# Substitutions in a minibinder against a Brassicaceae NYN domain-containing protein

A surface that mixes hydrocarbon with charge poses a double problem: a binder has to cover the nonpolar side chains while leaving the charged ones with water or a suitable partner. The site on this Brassicaceae NYN domain-containing protein is such a surface, largely helical, with leucine, valine and isoleucine lying among acidic and basic residues. All structures and binding effects here are computed, and experiments might show something different.

Target sequence: MSAFPGNFAAAELGVFWDLEDCKMSENVSASETLQNIRLAISSSGHHGTVSIRAYGDMTGLEFPSDGIKVNHFPAGERFARARHTKMLEDIVSWSGEHPEPSNLMLILKEPSQDLLEIVELLKSRKNYMVHSVN

Starting binder, 83 residues: SVSEEAREAARRALREAARFGGRRLYPLNLRLPGFSEPDLVFASLMLAVEKWLEASEAGDTDDLFFDIRIEGYPVRRIRFRLN

Predicted structure:
């Protein structure tokens, strides 16, 4: 069974990854983690365009310059609201710029109520599929 | 309760923007001392999405733009495609 049924397998996929909420393994490089994310997506049956955004403390991380857009926010509670706000802005902007059908993938453990409200609007009123990854 | 006041301020800003006949560009000027920027941004995003859905259901075909202007912060422009 595909996680991407019907037209969603070929539809665009926007990935939004909160590194502070869903941290990388200590034993895996940033580049290898990105590769694993892409492999998991393709192995689930998706073969459309994938856009990946990551949010969090990028200090000492070596992501490739291509294939991911990184958004640096220092670790800690002081910057969590700014990080979450930027992610919300990016989700809305991405949704407005990309045709239906569309896929969102949220790599995070604890979605905020603000995020859940926006996601529910998209799911109920647009041809969207939302995938949650812990 | 802060989020609710921010939402009402965003609705007021939208009504003011509409009075200038700029239905394709909505300059939402939010100046609420004591409100956090994240609350104002969230309220504005929700308003913009709701307006986008309303325009889509009404059969509009022109792109919509929202300029979210919060004092002391860079302007944010959100574009919604309707075609």
């Amino acid at each position: 069974m595909s996680a991407f049924p019907g037209n969603f397998a070929a539809a665009e996929l926007g990935v939004f990854w909160d590194l502070e909420d869903c941290k990388m393994s200590e034993n895996v490089s940033a580049s290898e983690t990105l590769q694993n994310i892409r492999l998991a997506i393709s192995s689930s049956g998706h073969h459309g365009t994938v856009s990946i955004r990551a949010y969090g403390d990028m200090t000492g991380l070596e992501f490739p310059s291509d294939g991911i857009k990184v958004n640096h926010f220092p670790a800690g509670e002081r910057f969590a609201r700014a990080r979450h706000t930027k992610m919300l802005e990016d989700i809305v902007s991405w949704s407005g710029e990309h045709p239906e059908p569309s896929n969102l993938m949220l790599i995070l453990k604890e979605p905020s109520q603000d995020l859940l409200e926006i996601v529910e609007l998209l799911k109920s009123r647009k041809n969207y599929m939302v995938h949650s990854v812990n | 309760s802060v989020s609710e006041e921010a939402r009402e301020a965003a609705r007021r800003a939208l009504r003011e923007a509409a009075r200038f006949g700029g239905r394709r560009l909505y300059p939402l000027n939010l100046r609420l001392p004591g409100f956090s920027e994240p609350d104002l941004v969230f309220a504005s995003l929700m308003l913009a999405v709701e307006k986008w859905l309303e325009a889509s259901e009404a059969g509009d075909t022109d792109d919509l733009f929202f300029d979210i202007r919060i004092e002391g912060y860079p302007v944010r422009r959100i574009r919604f495609r309707l075609n």

The binder's second helix lays F42, L45, M46, V49 and L53 across a patch that includes target L88, V92, I118 and L121. On either side, binder D39 and E57 pair with target R81 and R125. The binder's third strand and the loop after it meet target E89, V92, G96 and E97.

Each design is compared with the parent sequence, the best so far, and its substitutions are carried forward only if it is predicted to bind better.

## Design 1: L45G

L45G gives a large predicted loss of binding. Binder L45, in the second helix, rests against target L88, E89 and V92, and with glycine there the binder cannot be placed reliably. Glycine removes the nonpolar side chain and makes a helix less stable, and either effect could account for the loss.

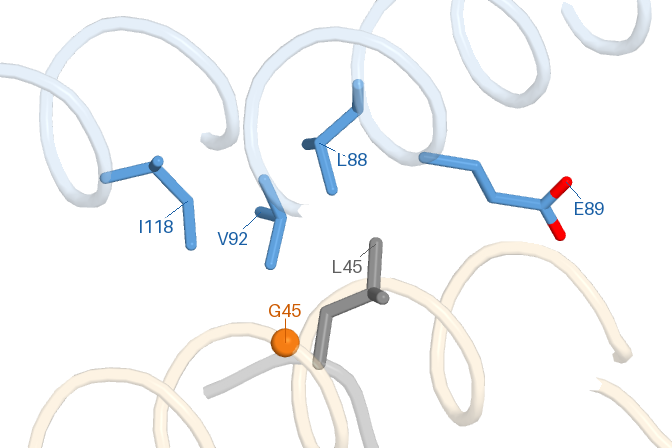
L45G beside target L88, E89, V92 and I118, with the old side chain in gray, the new residue in orange and target residues in blue. Dashes in these pictures mark polar contacts in a single prediction; the text goes by what most predictions agree on, which may be fewer bonds.

## Design 2: P38W/V41T/I78N

P38W/V41T/I78N is predicted to bind far worse. In the parent sequence, binder P38 touches target R81, binder V41 meets target T85 and E89, and binder I78 reaches from the third strand to target V92. No dependable complex emerges for the variant. Added bulk at one position and added polarity at the others are plausible causes, but their shares cannot be separated.

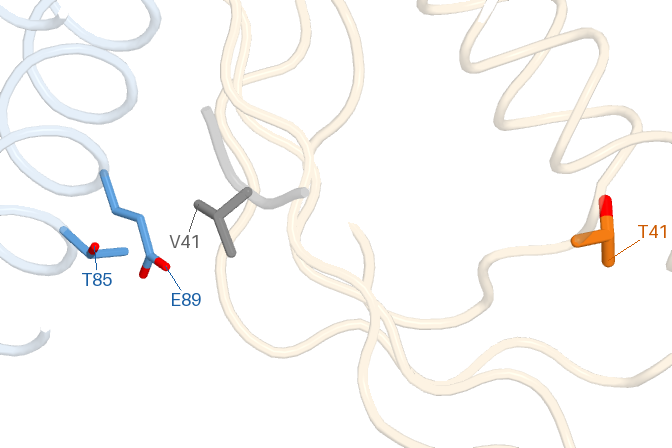
V41T near target T85 and E89, with the variant laid onto the parent's pose.

## Design 3: R79Y

R79Y leaves predicted binding about the same and is not kept. Binder R79, on the third strand, forms a salt bridge with target E97; tyrosine gives up the charge pairing but still lies against that glutamate. Binder E4 also comes near the like-charged target E117. The salt bridge appears dispensable, at least when a large side chain preserves the packing.

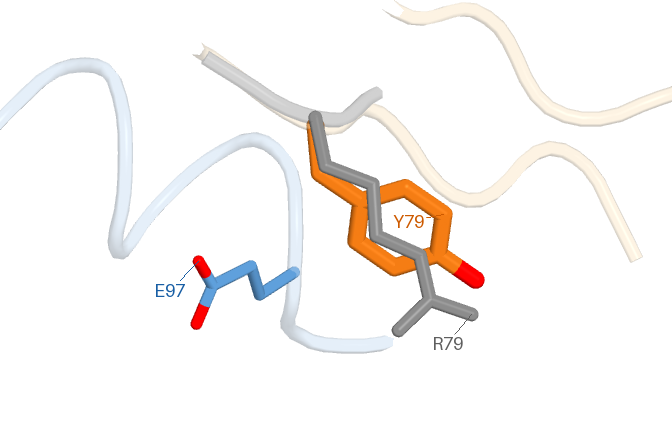
R79Y next to target E97.

## Design 4: P38R

P38R is predicted to impair binding. Like the proline, the new arginine early in the second helix contacts target R81, but it sets one positive charge beside another. The neighbouring salt bridge from binder D39 to target R81 disappears as well. Repulsion probably disturbs the target arginine and costs it its partner.

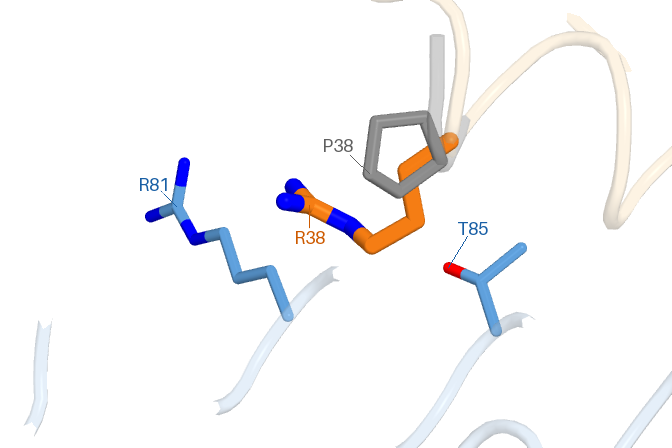
P38R with target R81 and T85.

## Design 5: E57D

A large predicted loss follows from E57D. Binder E57, late in the second helix, pairs with target R125, whereas the aspartate variant has no trustworthy bound arrangement. Aspartate keeps the charge but is one methylene shorter and less suited to a helix. Reach may therefore matter, although this contact alone hardly explains so large an effect.

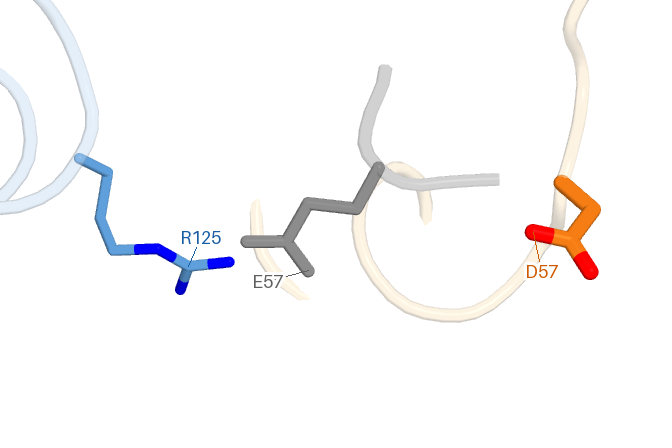
E57D and target R125, with the variant superimposed on the parent's pose.

## Design 6: L53P

With L53P, the design is predicted to bind much worse. Binder L53 lies against target L121, R125 and K126, and proline retains only R125. Elsewhere, binder V49 picks up target L122, and binder E4 approaches the like-charged target E117. Proline lacks the amide hydrogen that a helix relies on, so distortion of the second helix likely adds to the lost packing.

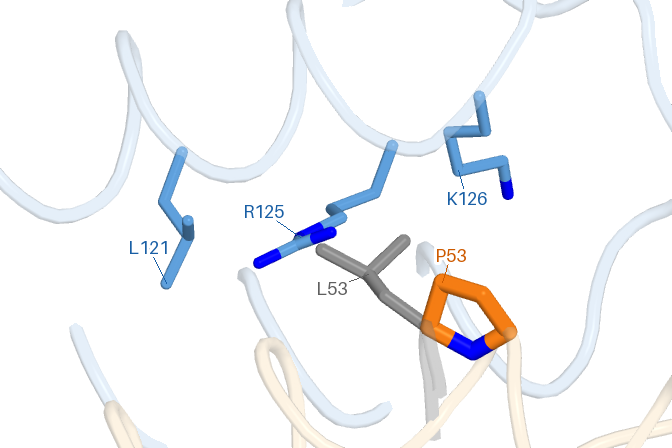
L53P facing target L121, R125 and K126.

## Design 7: V41I/M46E/L53Y

V41I/M46E/L53Y is predicted to impair binding severely. Binder V41 normally meets target T85 and E89, M46 covers target E117, I118 and L121, and L53 sits on target L121, R125 and K126. The variant's placement is uncertain. A glutamate facing both hydrocarbon and another acid looks unfavorable, though the larger side chains at binder positions 41 and 53 may also crowd the interface.

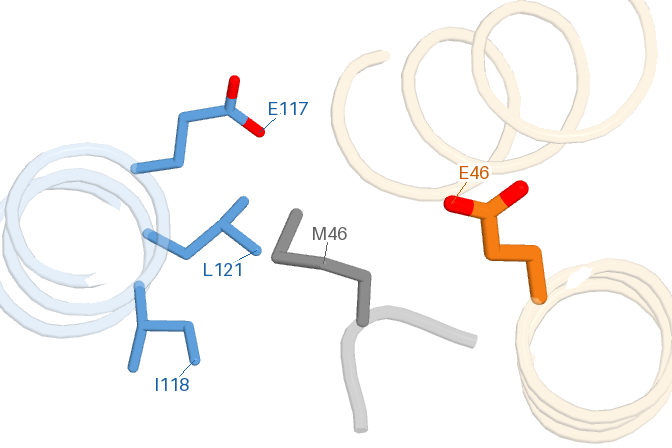
M46E near target E117, I118 and L121, overlaid on the parent's pose.

## Design 8: W52D/R76S/R81Y

The predicted loss for W52D/R76S/R81Y is large. In the parent sequence, binder W52 contacts target S95, G96 and K126, and binder R76 forms a salt bridge with target E89. The binder's own R81 touches target E97 and makes a backbone hydrogen bond with target G96. No reliable complex is found afterward, perhaps because a broad aromatic surface and a charge pair vanish together.

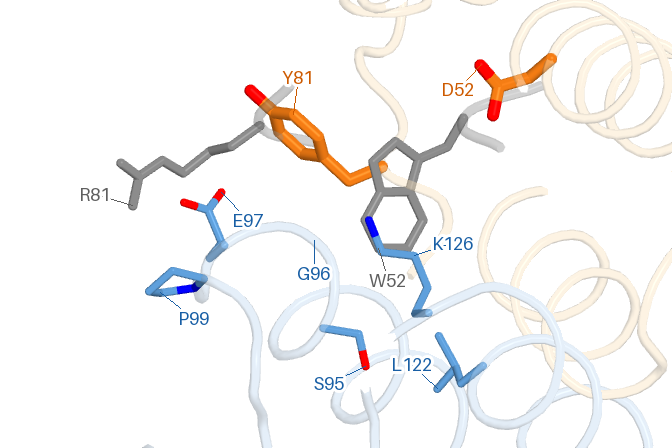
W52D and R81Y on the parent's pose, among target S95, G96, E97, P99, L122 and K126.

## Design 9: M46I/W52F/R79N

M46I/W52F/R79N is predicted to bind far worse. Binder I46 keeps the methionine's contacts with target E117 and I118 but misses L121. Binder F52 holds no steady contact where tryptophan reaches target S95, G96 and K126, and binder N79 trades the salt bridge with target E97 for a faint touch on S93. Each new side chain is shorter, which suggests lost reach without singling out one substitution.

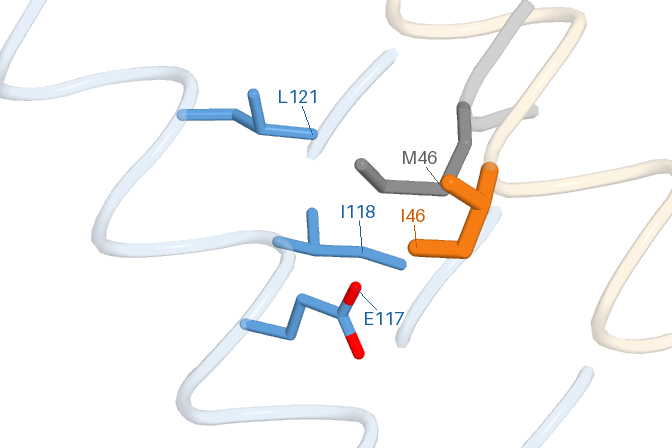
M46I against target E117, I118 and L121.

## Design 10: L53I

L53I gives a predicted gain and becomes part of the parent sequence. The isoleucine stays against target L121 and R125, while the leucine's contact with target K126 drops out. No new contact explains the gain. Isoleucine branches closer to the backbone, and that shape may fit better against the target leucine and the aliphatic stem of the arginine.

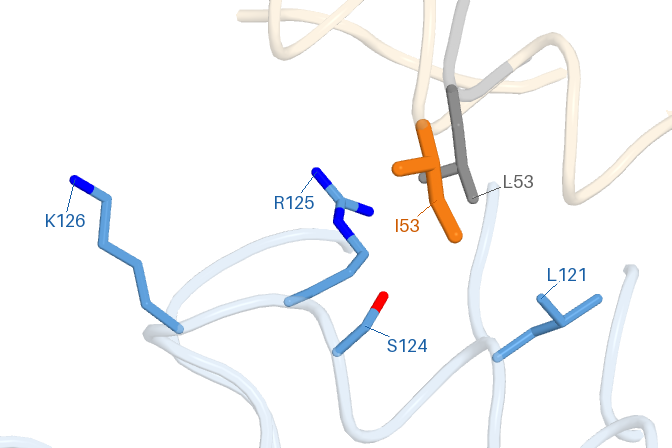
L53I with target L121, S124, R125 and K126.

## Design 11: S3W/D39Y/M46R

S3W/D39Y/M46R brings a large predicted loss. Binder S3, in a loop, has no steady target contact, but D39 pairs with target R81 and M46 covers target E117, I118 and L121. The variant cannot be positioned with confidence. Losing the salt bridge and pushing a charge toward nonpolar residues could both contribute, even with an acidic partner for the arginine nearby.

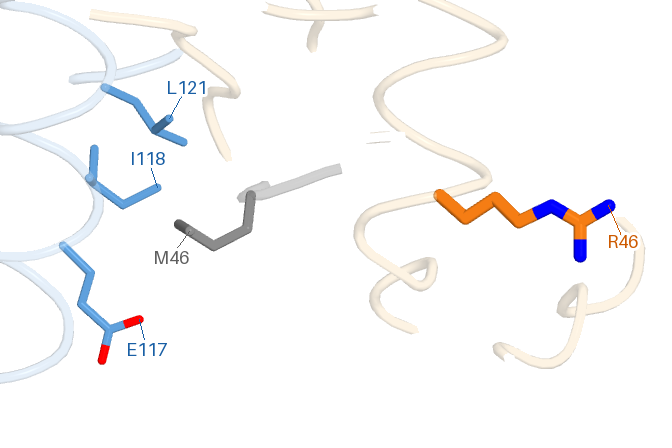
M46R by target E117, I118 and L121, with the variant placed on the parent's pose.

## Design 12: R7P

R7P is predicted to bind worse. In the current parent sequence, binder R7 extends from the first helix to form a salt bridge with target D114, close to the like-charged target R81. Proline makes no lasting contact. Any relief from repulsion seems to be outweighed by the missing salt bridge, a disturbed helix, or both.

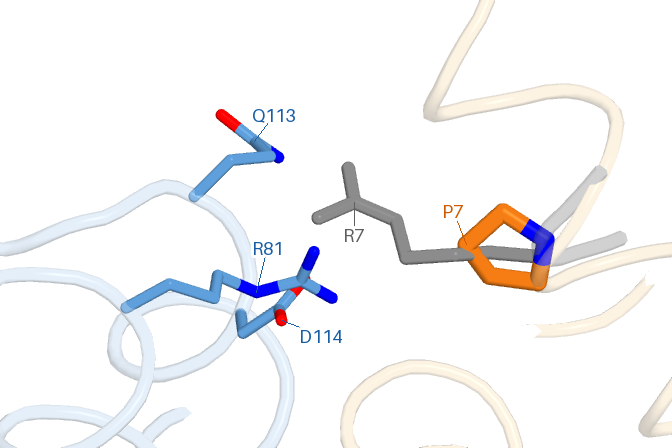
R7P near target R81, Q113 and D114.

## Design 13: L30F/W52Y/R79N

L30F/W52Y/R79N is predicted to impair binding greatly. Binder loop position 30 has no steady contact before or after. Binder W52 lies on target S95, G96 and R125 in this parent, whereas tyrosine keeps only R125, adding a hydrogen bond to it. Binder N79 loses the salt bridge and merely grazes target S93, G96 and E97, while binder I78 gains target S93. The new contacts apparently fail to replace those of tryptophan and arginine.

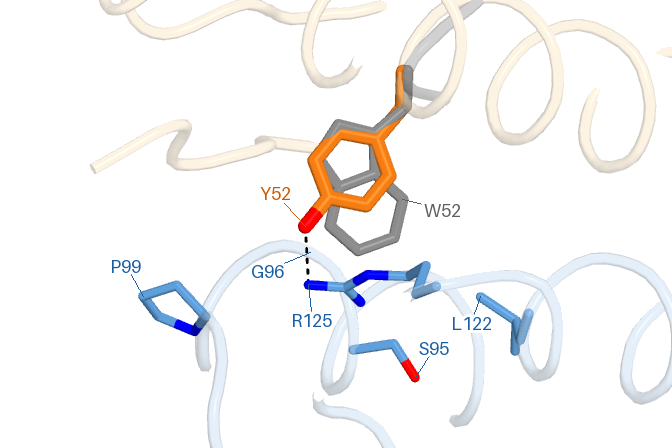
W52Y among target S95, G96, P99, L122 and R125.

## Design 14: M46R/W52D/N83M

M46R/W52D/N83M is predicted to bind much worse. Charges replace binder M46, which covers target E117, I118 and L121, and binder W52, which meets target S95, G96 and R125. The binder's terminal N83 only brushes target P99 and E100. With no credible bound structure for the variant, the cost of burying charge is a likely but unconfirmed explanation.

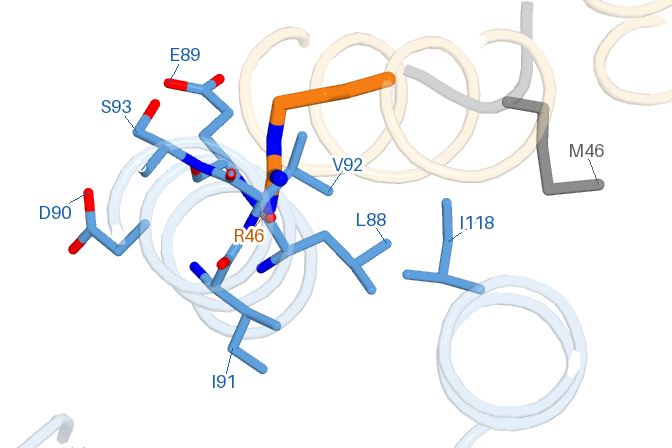
M46R overlaid on the parent's pose, with target residues including L88, E89, V92 and I118.

## Design 15: D39P/I53S/F80V

For D39P/I53S/F80V, the result is a large predicted loss. The substitutions remove the acid paired with target R81, the hydrocarbon on target L121 and R125, and the ring over target V92 and G96, respectively. How the variant would sit is unresolved. Weakening such widely spaced contacts together may leave too little to hold the binder in place.

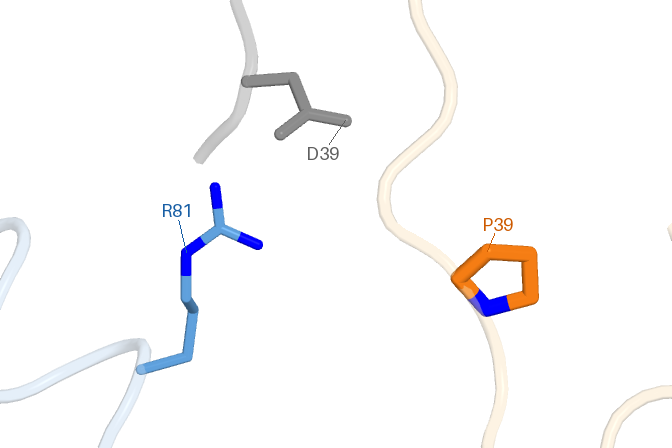
D39P beside target R81, superimposed on the parent's pose.

## Design 16: F80N

F80N produces a predicted loss. Binder F80, on the third strand, covers target V92 and G96, but asparagine only skims G96. Glycine leaves the target backbone exposed next to the valine, and a flat nonpolar ring probably suits that surface better than a small polar amide.

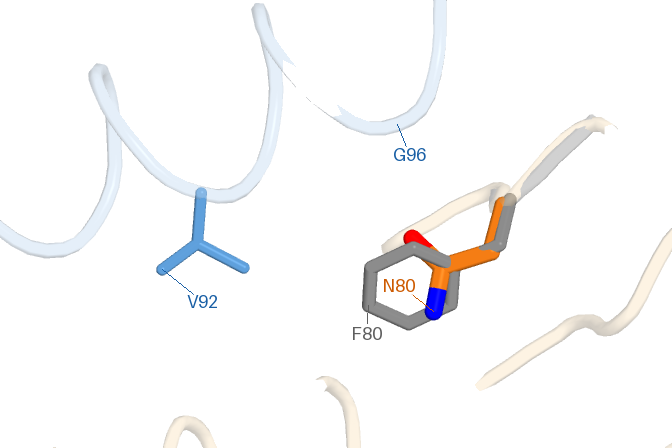
F80N over target V92 and G96.

## Design 17: P38D/F42T/M46I

P38D/F42T/M46I is predicted to improve binding, and all three substitutions are kept. Where proline simply touches target R81, binder D38 adds a backbone hydrogen bond to it, and also contacts and hydrogen-bonds to target T85. Binder F42 lies on target D114, E117 and I118; the smaller threonine keeps D114, reaches L88 and hydrogen-bonds to target R81. Binder I46 retains target E117 and I118 and exchanges L121 for D114.

Elsewhere, binder V2 gains packing and a backbone hydrogen bond with target D114, binder W52 loses target R125, and binder E50 nears the like-charged target E117. Better polar pairing around target R81 plausibly outweighs these costs, but no substitution is isolated. M46I also appears in design 9, a predicted loss, so its own effect remains open.

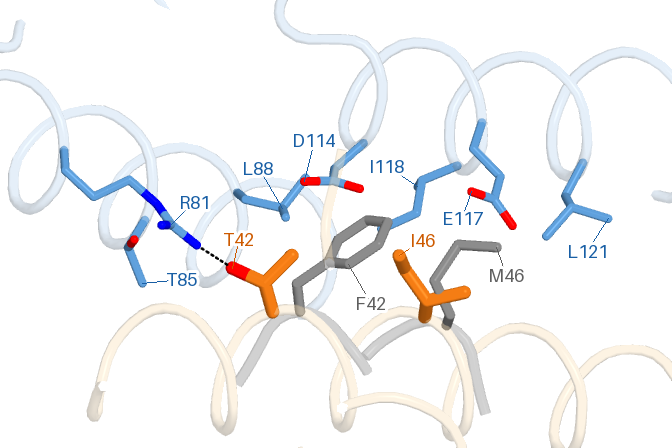
F42T and M46I with target R81, T85, L88, D114, E117, I118 and L121.

## The resulting binder: P38D/F42T/M46I/L53I

Design 17 is the best overall and is predicted to bind far better than the starting binder, with a confidently modelled interface.

Final sequence: SVSEEAREAARRALREAARFGGRRLYPLNLRLPGFSEDDLVTASLILAVEKWIEASEAGDTDDLFFDIRIEGYPVRRIRFRLN

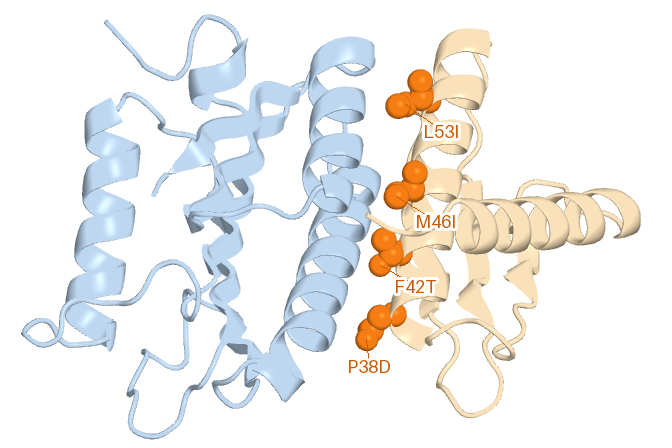
The whole final complex, with the target in pale blue, the binder in pale orange and side chains that differ from the start as orange spheres.

## What this target wants from a binder

The predictions favor a helix with a nonpolar middle: binder L45, I46, V49 and I53 over target L88, V92, I118 and L121. Single substitutions support leucine over glycine at binder position 45, and isoleucine over leucine at 53. Near target G96, they favor phenylalanine over asparagine at binder position 80. Tryptophan also appears preferred at 52, although it is only ever replaced alongside other residues.

Around this core, the models favor matched polar groups. Binder D38, D39 and T42 surround target R81, binder E57 reaches target R125, and binder R7 pairs with target D114 and E117. Binder R76 and R79 meet target E89 and E97, with tyrosine serving about equally well at 79.

The predictions argue against proline at binder positions 7 and 53, a positive charge at 38, and a shorter acid at 57. On the less direct evidence of combined substitutions, they also disfavor charged side chains at binder positions 46 and 52.